Shaping a Minibinder Against Endozoicomonas Avidin

The surface that the binder covered on avidin from Endozoicomonas was a set of tryptophan-rich strands bordered by loops. One loop offered proline, leucine and phenylalanine side chains, and another a lysine, a phenylalanine and an isoleucine. All structures here were computed, so every effect on binding is a prediction rather than a measurement.

Target sequence: MAVAQNCSNPIGIWKTSSGARLDIREINPDTGQIVVSFKSPENLFQDGPHMGTGYLGNASLPATSGSELPASTLSFTVKWPDQSISSWNGYCELKKEVPTITSLWLWVRPDVNKFIEHFNTGHTIFTPYRENRGKEPSPSPGK

Starting binder, 89 residues: SDPIVEELKKQLKDLKEERGVNIDLEEVFREPGIDKDKIFQSIKDLYEFLKNIMRYTGDHSAEAEELFRELTKTYNKYKKRYEKWRKSQ

Predicted complex (target, then binder):
Amino acid sequence: MAVAQNCSNPIGIWKTSSGARLDIREINPDTGQIVVSFKSPENLFQDGPHMGTGYLGNASLPATSGSELPASTLSFTVKWPDQSISSWNGYCELKKEVPTITSLWLWVRPDVNKFIEHFNTGHTIFTPYRENRGKEPSPSPGK
Amino acid sequence: SDPIVEELKKQLKDLKEERGVNIDLEEVFREPGIDKDKIFQSIKDLYEFLKNIMRYTGDHSAEAEELFRELTKTYNKYKKRYEKWRKSQ
């Protein structure tokens, strides 16, 4: 079933302005558990994607104030080869008719030095990867 | 402004005040009182930190991108000069 990527059904690929990609691959409809993969910005890194897990909170409240749909909430976590962990906690809403995930991230490192503490924080905004599309789907490597 | 960008600017400023980043490379490597290993390690640590923020969070702004691009150029120049200096020791 080809359903448009949106905040209620966020399955699919999202991107950041830096070129990172978040692929929300699975949603358990009973628990809200999600399986994701995160790929670092391709213009800077040749890393393969890394798997993560988290949750989707699917707000079922009707639209209020200004006729906006309720925001979905979500979180997910990825562990890296250097044993650091990134987690994102955020929400999805329509911004100018574009589904948009706004997240705060926490990157936790096991090691510290003069420049680097254990906790590092910031934010990342994800928008749909294919929002301007007439492009053919890229086949997987077996093609 | 993005808090990550402000922290990067602060760290780069601190590195410059330790005489590592914006000083003439030949002058740095001719100066016998400067610990070249320590300066190179500091530049490498900052470069790797900035790289890994983008790598593991996907975050950066136009300011951070410009700063990272400049730091990459600085790192590459120092690395080449440092390796040349190490061979001559």
């Amino acid at each position: 079933m080809a359903v448009a990527q949106n905040c209620s059904n966020p399955i699919g690929i999202w991107k950041t302005s830096s070129g990172a990609r978040l692929d929300i691959r699975e949603i358990n409809p009973d628990t809200g558990q999600i399986v994701v993969s995160f790929k670092s910005p391709e213009n800077l890194f040749q890393d393969g994607p890394h798997m993560g897990t988290g949750y989707l909170g699917n707000a079922s409240l009707p639209a209020t104030s200004g006729s906006e749909l309720p925001a979905s909430t979500l979180s997910f976590t990825v562990k890296w080869p250097d044993q650091s962990i990134s987690s994102w906690n955020g929400y999805c809403e329509l911004k100018k008719e574009v589904p948009t995930i706004t997240s705060l991230w926490l990157w936790v490192r096991p090691d510290v030095n003069k420049f680097i503490e254990h906790f590092n924080t910031g934010h990342t905004i994800f928008t749909p990867y294919r929002e301007n599309r007439g492009k053919e789907p890229s086949p997987s490597p077996g093609k | 402004s993005d808090p990550i960008v402000e922290e990067l600017k602060k760290q780069l400023k601190d590195l410059k005040e330790e005489r590592g980043v914006n000083i003439d490379l030949e002058e740095v490597f001719r100066e016998p009182g400067i610990d070249k290993d320590k300066i190179f390690q500091s530049i490498k640590d900052l470069y790797e930190f900035l790289k890994n923020i983008m790598r593991y969070t996907g975050d950066h702004s136009a300011e951070a991108e410009e700063l990272f691009r400049e730091l990459t150029k600085t790192y590459n120049k120092y690395k080449k000069r440092y390796e040349k200096w190490r061979k001559s020791q």

The binder's third helix supplied most of the interface, laying Phe49, Ile53, Tyr56 and Thr57 against the target's tryptophans, while the following loop reached target Ser18 and Trp105. Each variant carried a single swap and was compared with the incumbent, the best design so far.

The first swap, I53R, raised predicted affinity and was kept. In the third helix, arginine lay against target Trp105 and Trp107, as isoleucine had. Its flat, positively charged tip may suit these electron-rich rings better than a plain hydrocarbon does.

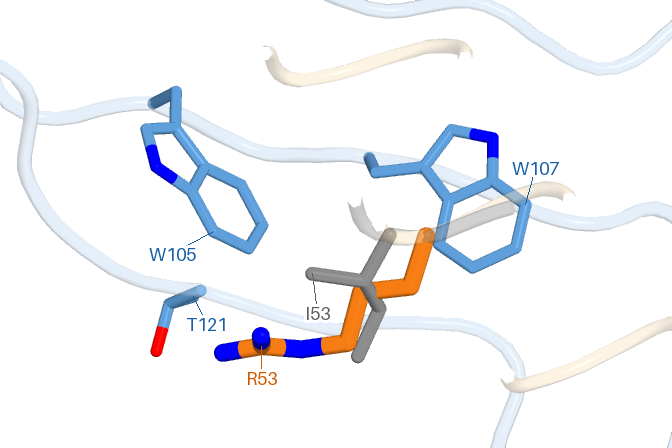
I53R beside target Trp105, Trp107 and Thr121, with the old side chain gray, the new one orange and target residues blue. These views use one predicted model apiece and draw its polar contacts as dashes; some don't hold up in repeat predictions, and the text doesn't count them.

With H60F, computed binding went up, and this variant became the incumbent. Both rings at this loop position touched target Ser18, Pro41 and Leu44, but the less polar phenylalanine probably matched the proline and leucine better. Binder Arg69 also gained contact with target Leu44 and a hydrogen bond to the Asn43 backbone.

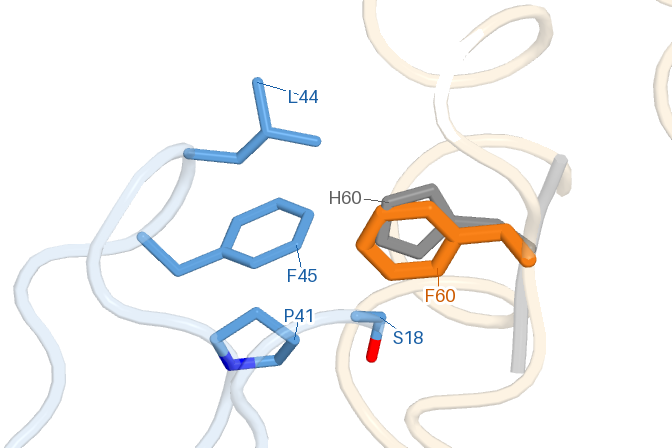
H60F among target Ser18, Pro41, Leu44 and Phe45.

The F40Y variant was expected to be a weaker binder and was dropped. Neither residue at this third-helix site steadily touched the target. The cost may have been indirect, since binder Arg69 lost its new contacts and binder Phe68 parted from target Phe45.

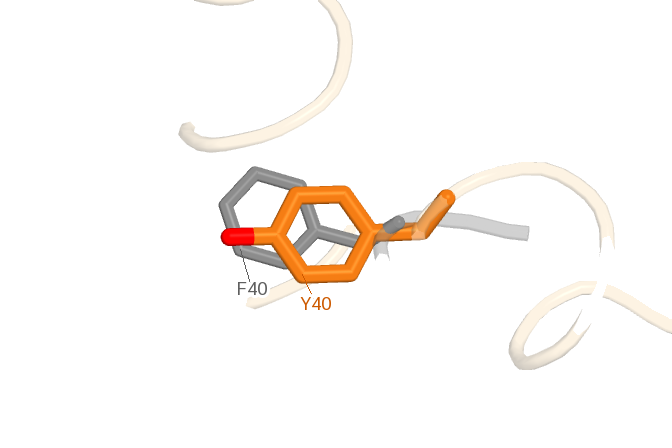
F40Y, with no target residue near enough to draw.

N22S left predicted affinity about the same, so the incumbent stayed. Asparagine and serine are both small and polar, and neither engaged the target from this binder loop.

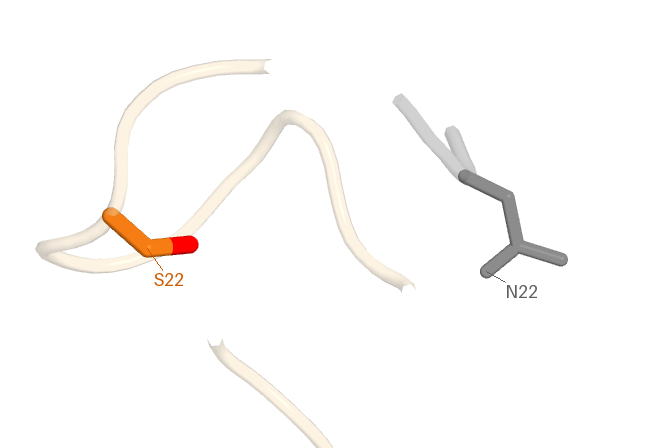
N22S, with the old binder overlaid on the new pose and no target residue nearby.

Computed binding went down sharply with F60L, which was discarded. Leucine kept the contact with target Ser18 but missed Pro41 and Leu44, and neighboring binder Asp59 lost its hydrogen bond to target Trp105. Hydrophobicity alone was apparently insufficient without the reach and breadth of a ring.

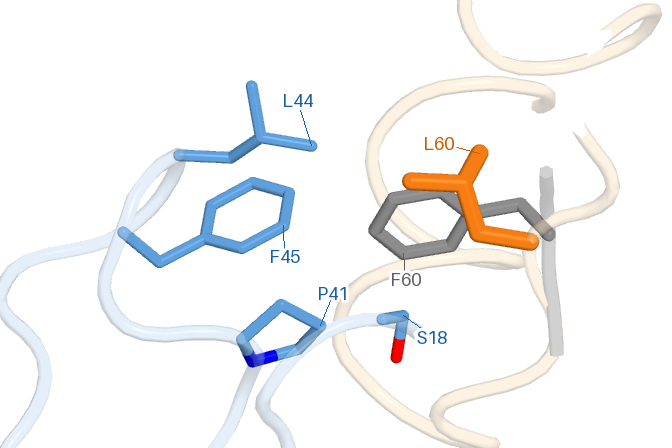
F60L with target Ser18, Pro41, Leu44 and Phe45.

D45Y, in the third helix, was computed to be unfavorable and was set aside. Aspartate had only grazed target Asn113 and Ile116, whereas tyrosine rested against both and hydrogen-bonded to Arg109. These added contacts did not explain the decline.

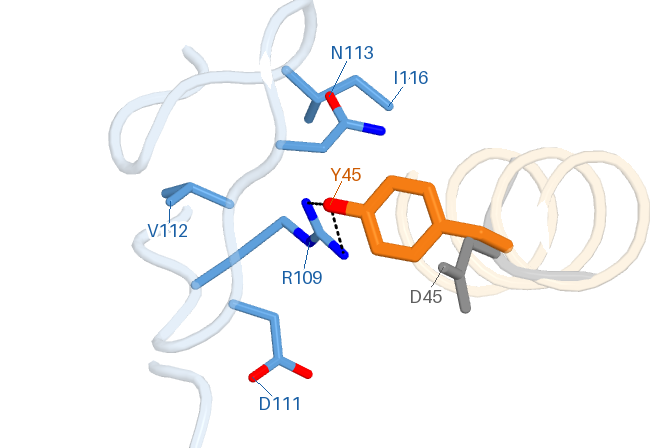
D45Y near target Arg109, Asp111, Val112, Asn113 and Ile116.

Predicted affinity was lower for D59V, so the binder loop kept its aspartate. That residue had touched target Trp105 and hydrogen-bonded to it, while valine leaned on target Thr124 instead. A valine side chain cannot accept a hydrogen bond, which may have been part of the cost.

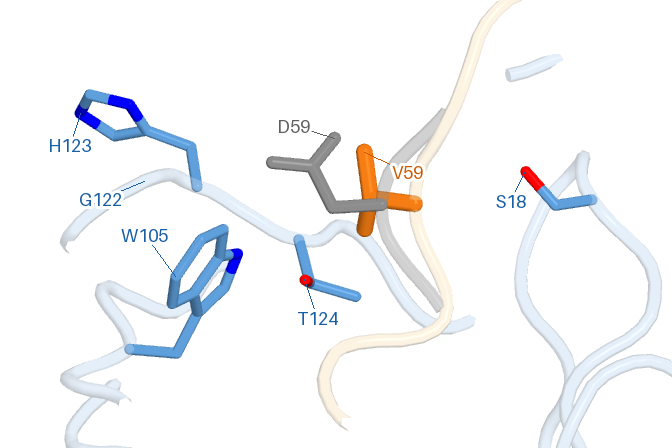
D59V with target Ser18, Trp105, Gly122, His123 and Thr124.

F60N was expected to give a much weaker binder and was rejected. Asparagine merely brushed target Ser18 and Leu44 and lost Pro41, and the bond from binder Asp59 to target Trp105 disappeared. A short, polar amide seemed a poor cover for this largely nonpolar patch.

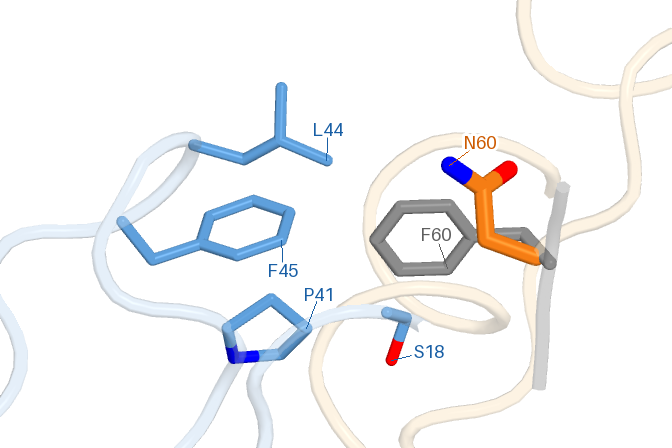
F60N beside target Ser18, Pro41, Leu44 and Phe45.

With R53M, computed binding went down, and arginine stayed. Methionine retained the contacts with target Trp105 and Trp107 and added Asn120. Because both isoleucine and methionine fell short of arginine, the charged, hydrogen-bonding tip probably offered something beyond nonpolar packing.

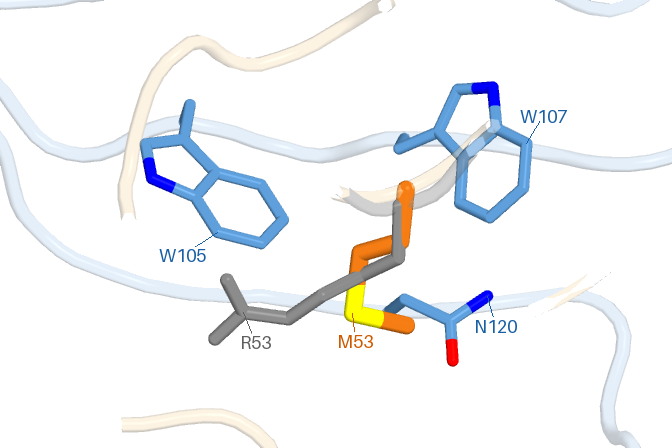
R53M against target Trp105, Trp107 and Asn120.

E65W, in the fourth helix, lowered predicted affinity and was not kept. Tryptophan touched target Leu44 as glutamate had, but binder Phe60, Phe68 and Arg69 each lost a contact with that target loop. The bulky ring may have disturbed its neighbors.

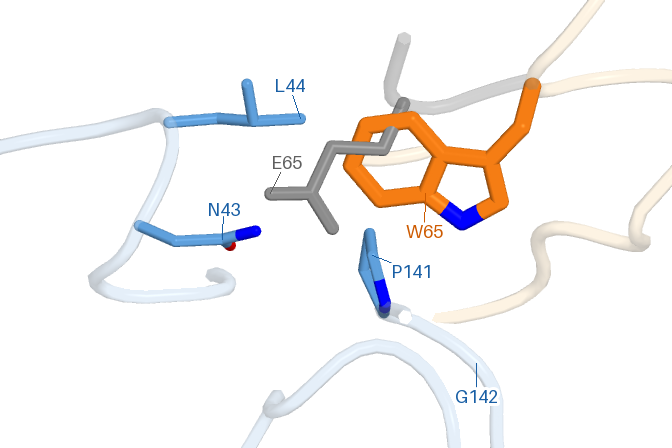
E65W near target Asn43, Leu44, Pro141 and Gly142.

The I34K variant was expected to be a stronger binder and became the incumbent. Neither side chain at this loop site made steady target contact, but binder Glu27 and Val28 now met target Phe115. Replacing a hydrophobic residue with a charged one may have changed how the second helix settled.

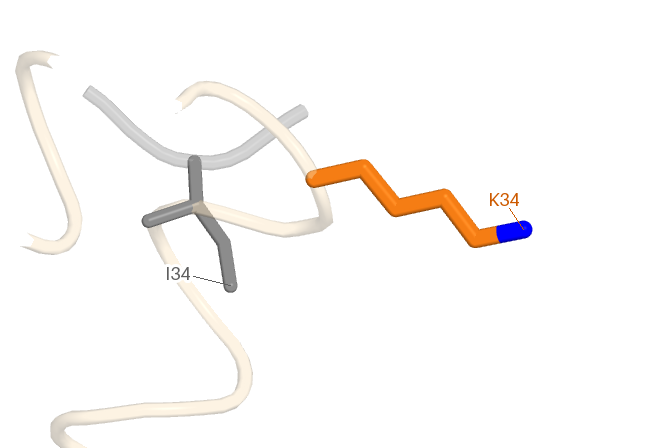
I34K, with the old binder overlaid on the new pose and no target residue nearby.

F60P was computed to be unfavorable, and phenylalanine remained. Proline still touched target Ser18 and Pro41 but not Leu44, and binder Asp59 lost its bond to target Trp105. The compact, backbone-restricting ring probably could not span the patch as an aromatic one did.

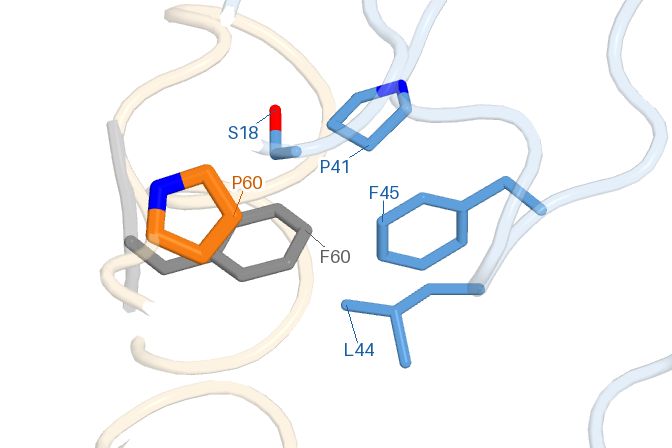
F60P among target Ser18, Pro41, Leu44 and Phe45.

Computed binding was essentially unchanged by R55Q, which was not adopted. At this third-helix site, glutamine preserved the backbone hydrogen bond to target Ser40 and the contact with Phe45, while a hydrogen bond replaced the salt bridge to target Asp47. The positive charge therefore appeared dispensable.

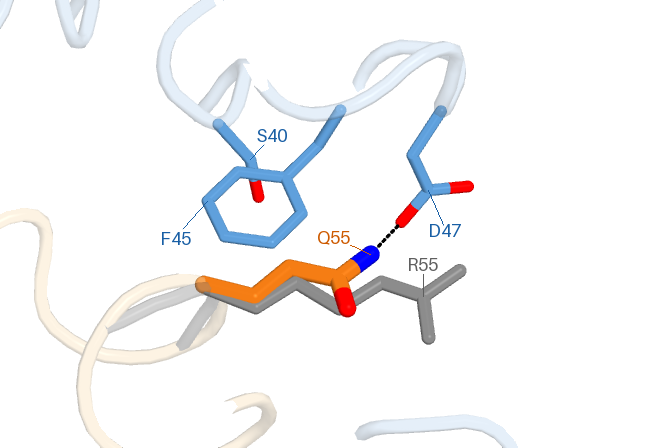
R55Q with target Ser40, Phe45 and Asp47.

For D59E, predicted affinity was lower, and the incumbent stood. Glutamate kept both the packing and the hydrogen bond with target Trp105, so the contacts gave no explanation. Its longer, more flexible chain may have been harder to hold in place.

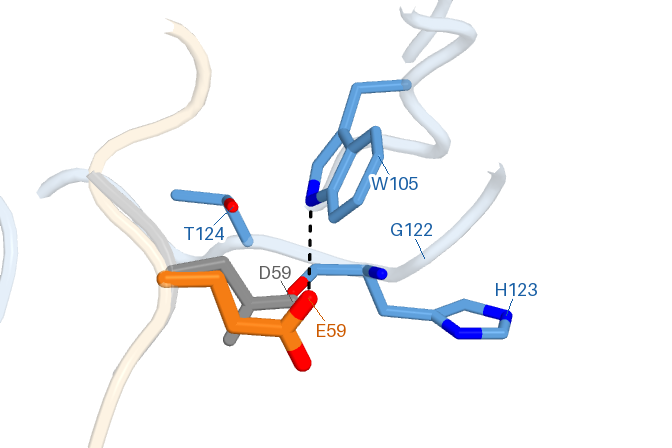
D59E beside target Trp105, Gly122, His123 and Thr124.

P32A was computed to be favorable and was carried forward. Neither residue steadily touched the target, but binder Glu31 gained contact with target Phe115, and binder Glu65 hydrogen-bonded to target Asn43. Alanine restores the backbone amide hydrogen that proline lacks and may have steadied the second helix.

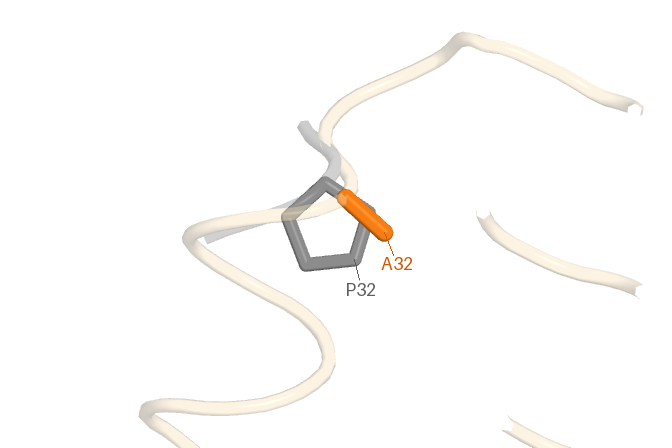
P32A, with no target residue near enough to draw.

F60Y made little difference to predicted affinity, so the incumbent was retained. Tyrosine covered target Ser18, Pro41 and Leu44 as phenylalanine had, adding Phe45 and a hydrogen bond to Asn43. The shared aromatic ring seemed to matter more than the hydroxyl.

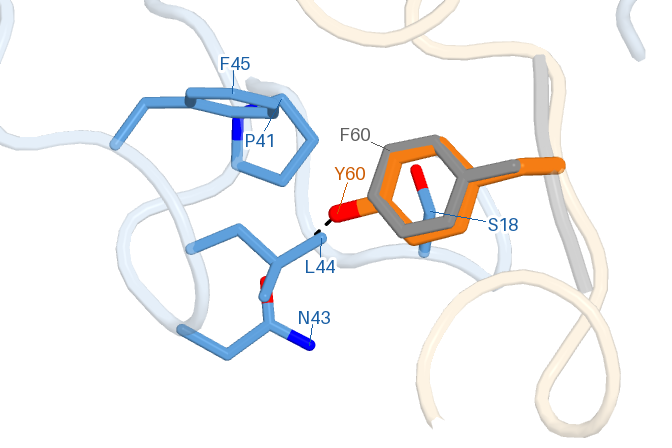
F60Y among target Ser18, Pro41, Asn43, Leu44 and Phe45.

Computed binding fell with E65D, and the swap was dropped. Both acids hydrogen-bonded to target Asn43 and touched Leu44. The shorter chain may have required a shift in pose, since binder Asp45 lost a hydrogen bond to target Asn113 and binder Met54 left target Phe45.

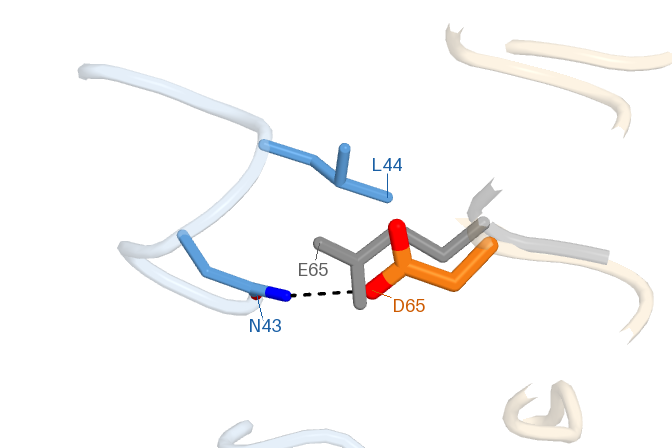
E65D next to target Asn43 and Leu44.

The D59N variant was expected to be a weaker binder and was rejected. Asparagine still lay against target Trp105, but its hydrogen bond went to the backbone of target His123 instead. Together with valine and glutamate, it suggested that this site needed both aspartate's charge and its short length.

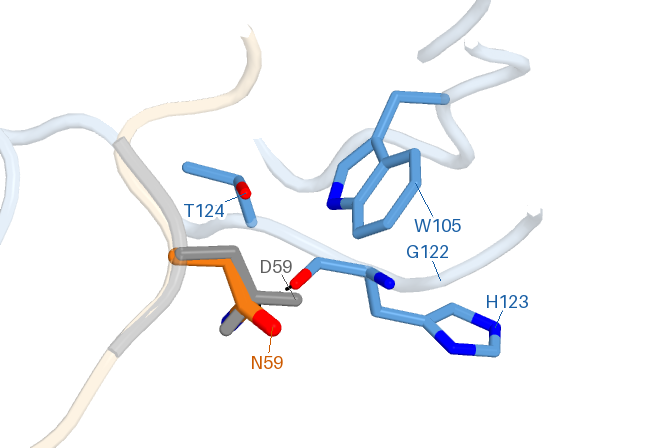
D59N with target Trp105, Gly122, His123 and Thr124.

With I23V, predicted affinity held about level, and isoleucine stayed. From its binder loop, isoleucine had only skimmed target Phe115 and Ile116, and valine skimmed Phe115 alone. There was probably little to lose at so marginal a contact.

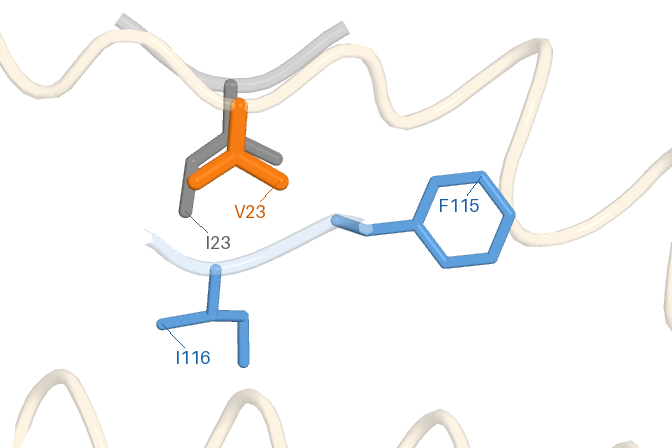
I23V near target Phe115 and Ile116.

The best design overall combined I53R, H60F, I34K and P32A. Its predicted affinity was far higher than that of the starting binder, and its interface was modeled with confidence.

Final binder: SDPIVEELKKQLKDLKEERGVNIDLEEVFREAGKDKDKIFQSIKDLYEFLKNRMRYTGDFSAEAEELFRELTKTYNKYKKRYEKWRKSQ

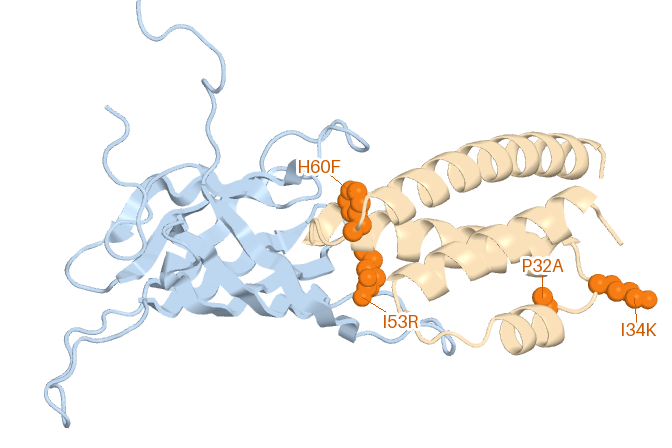
The final complex, with the target pale blue, the binder pale orange and the side chains changed from the start as orange spheres.

Against this target, the predictions favored an interface carried by the binder's third helix and the following loop. Arg53 suited the target's tryptophans better than the nonpolar alternatives tried, and in the final model it also hydrogen-bonded to the backbone of target Thr121. Binder Phe49, Asn52, Tyr56 and Thr57 shared that surface but were never varied. Position 59 favored a short acid beside target Trp105, and position 60 a phenylalanine or tyrosine across target Ser18, Pro41 and Leu44. Position 55 accepted arginine or glutamine opposite target Asp47.

At the edges, the predictions favored binder Glu65 against target Asn43 and Leu44, along with binder Ala32 and Lys34, which may have helped the second helix meet target Phe115. They argued most strongly against leucine or asparagine at position 60, and also against proline or histidine there, valine, glutamate or asparagine at 59, tryptophan or aspartate at 65, and tyrosine at 40 or 45.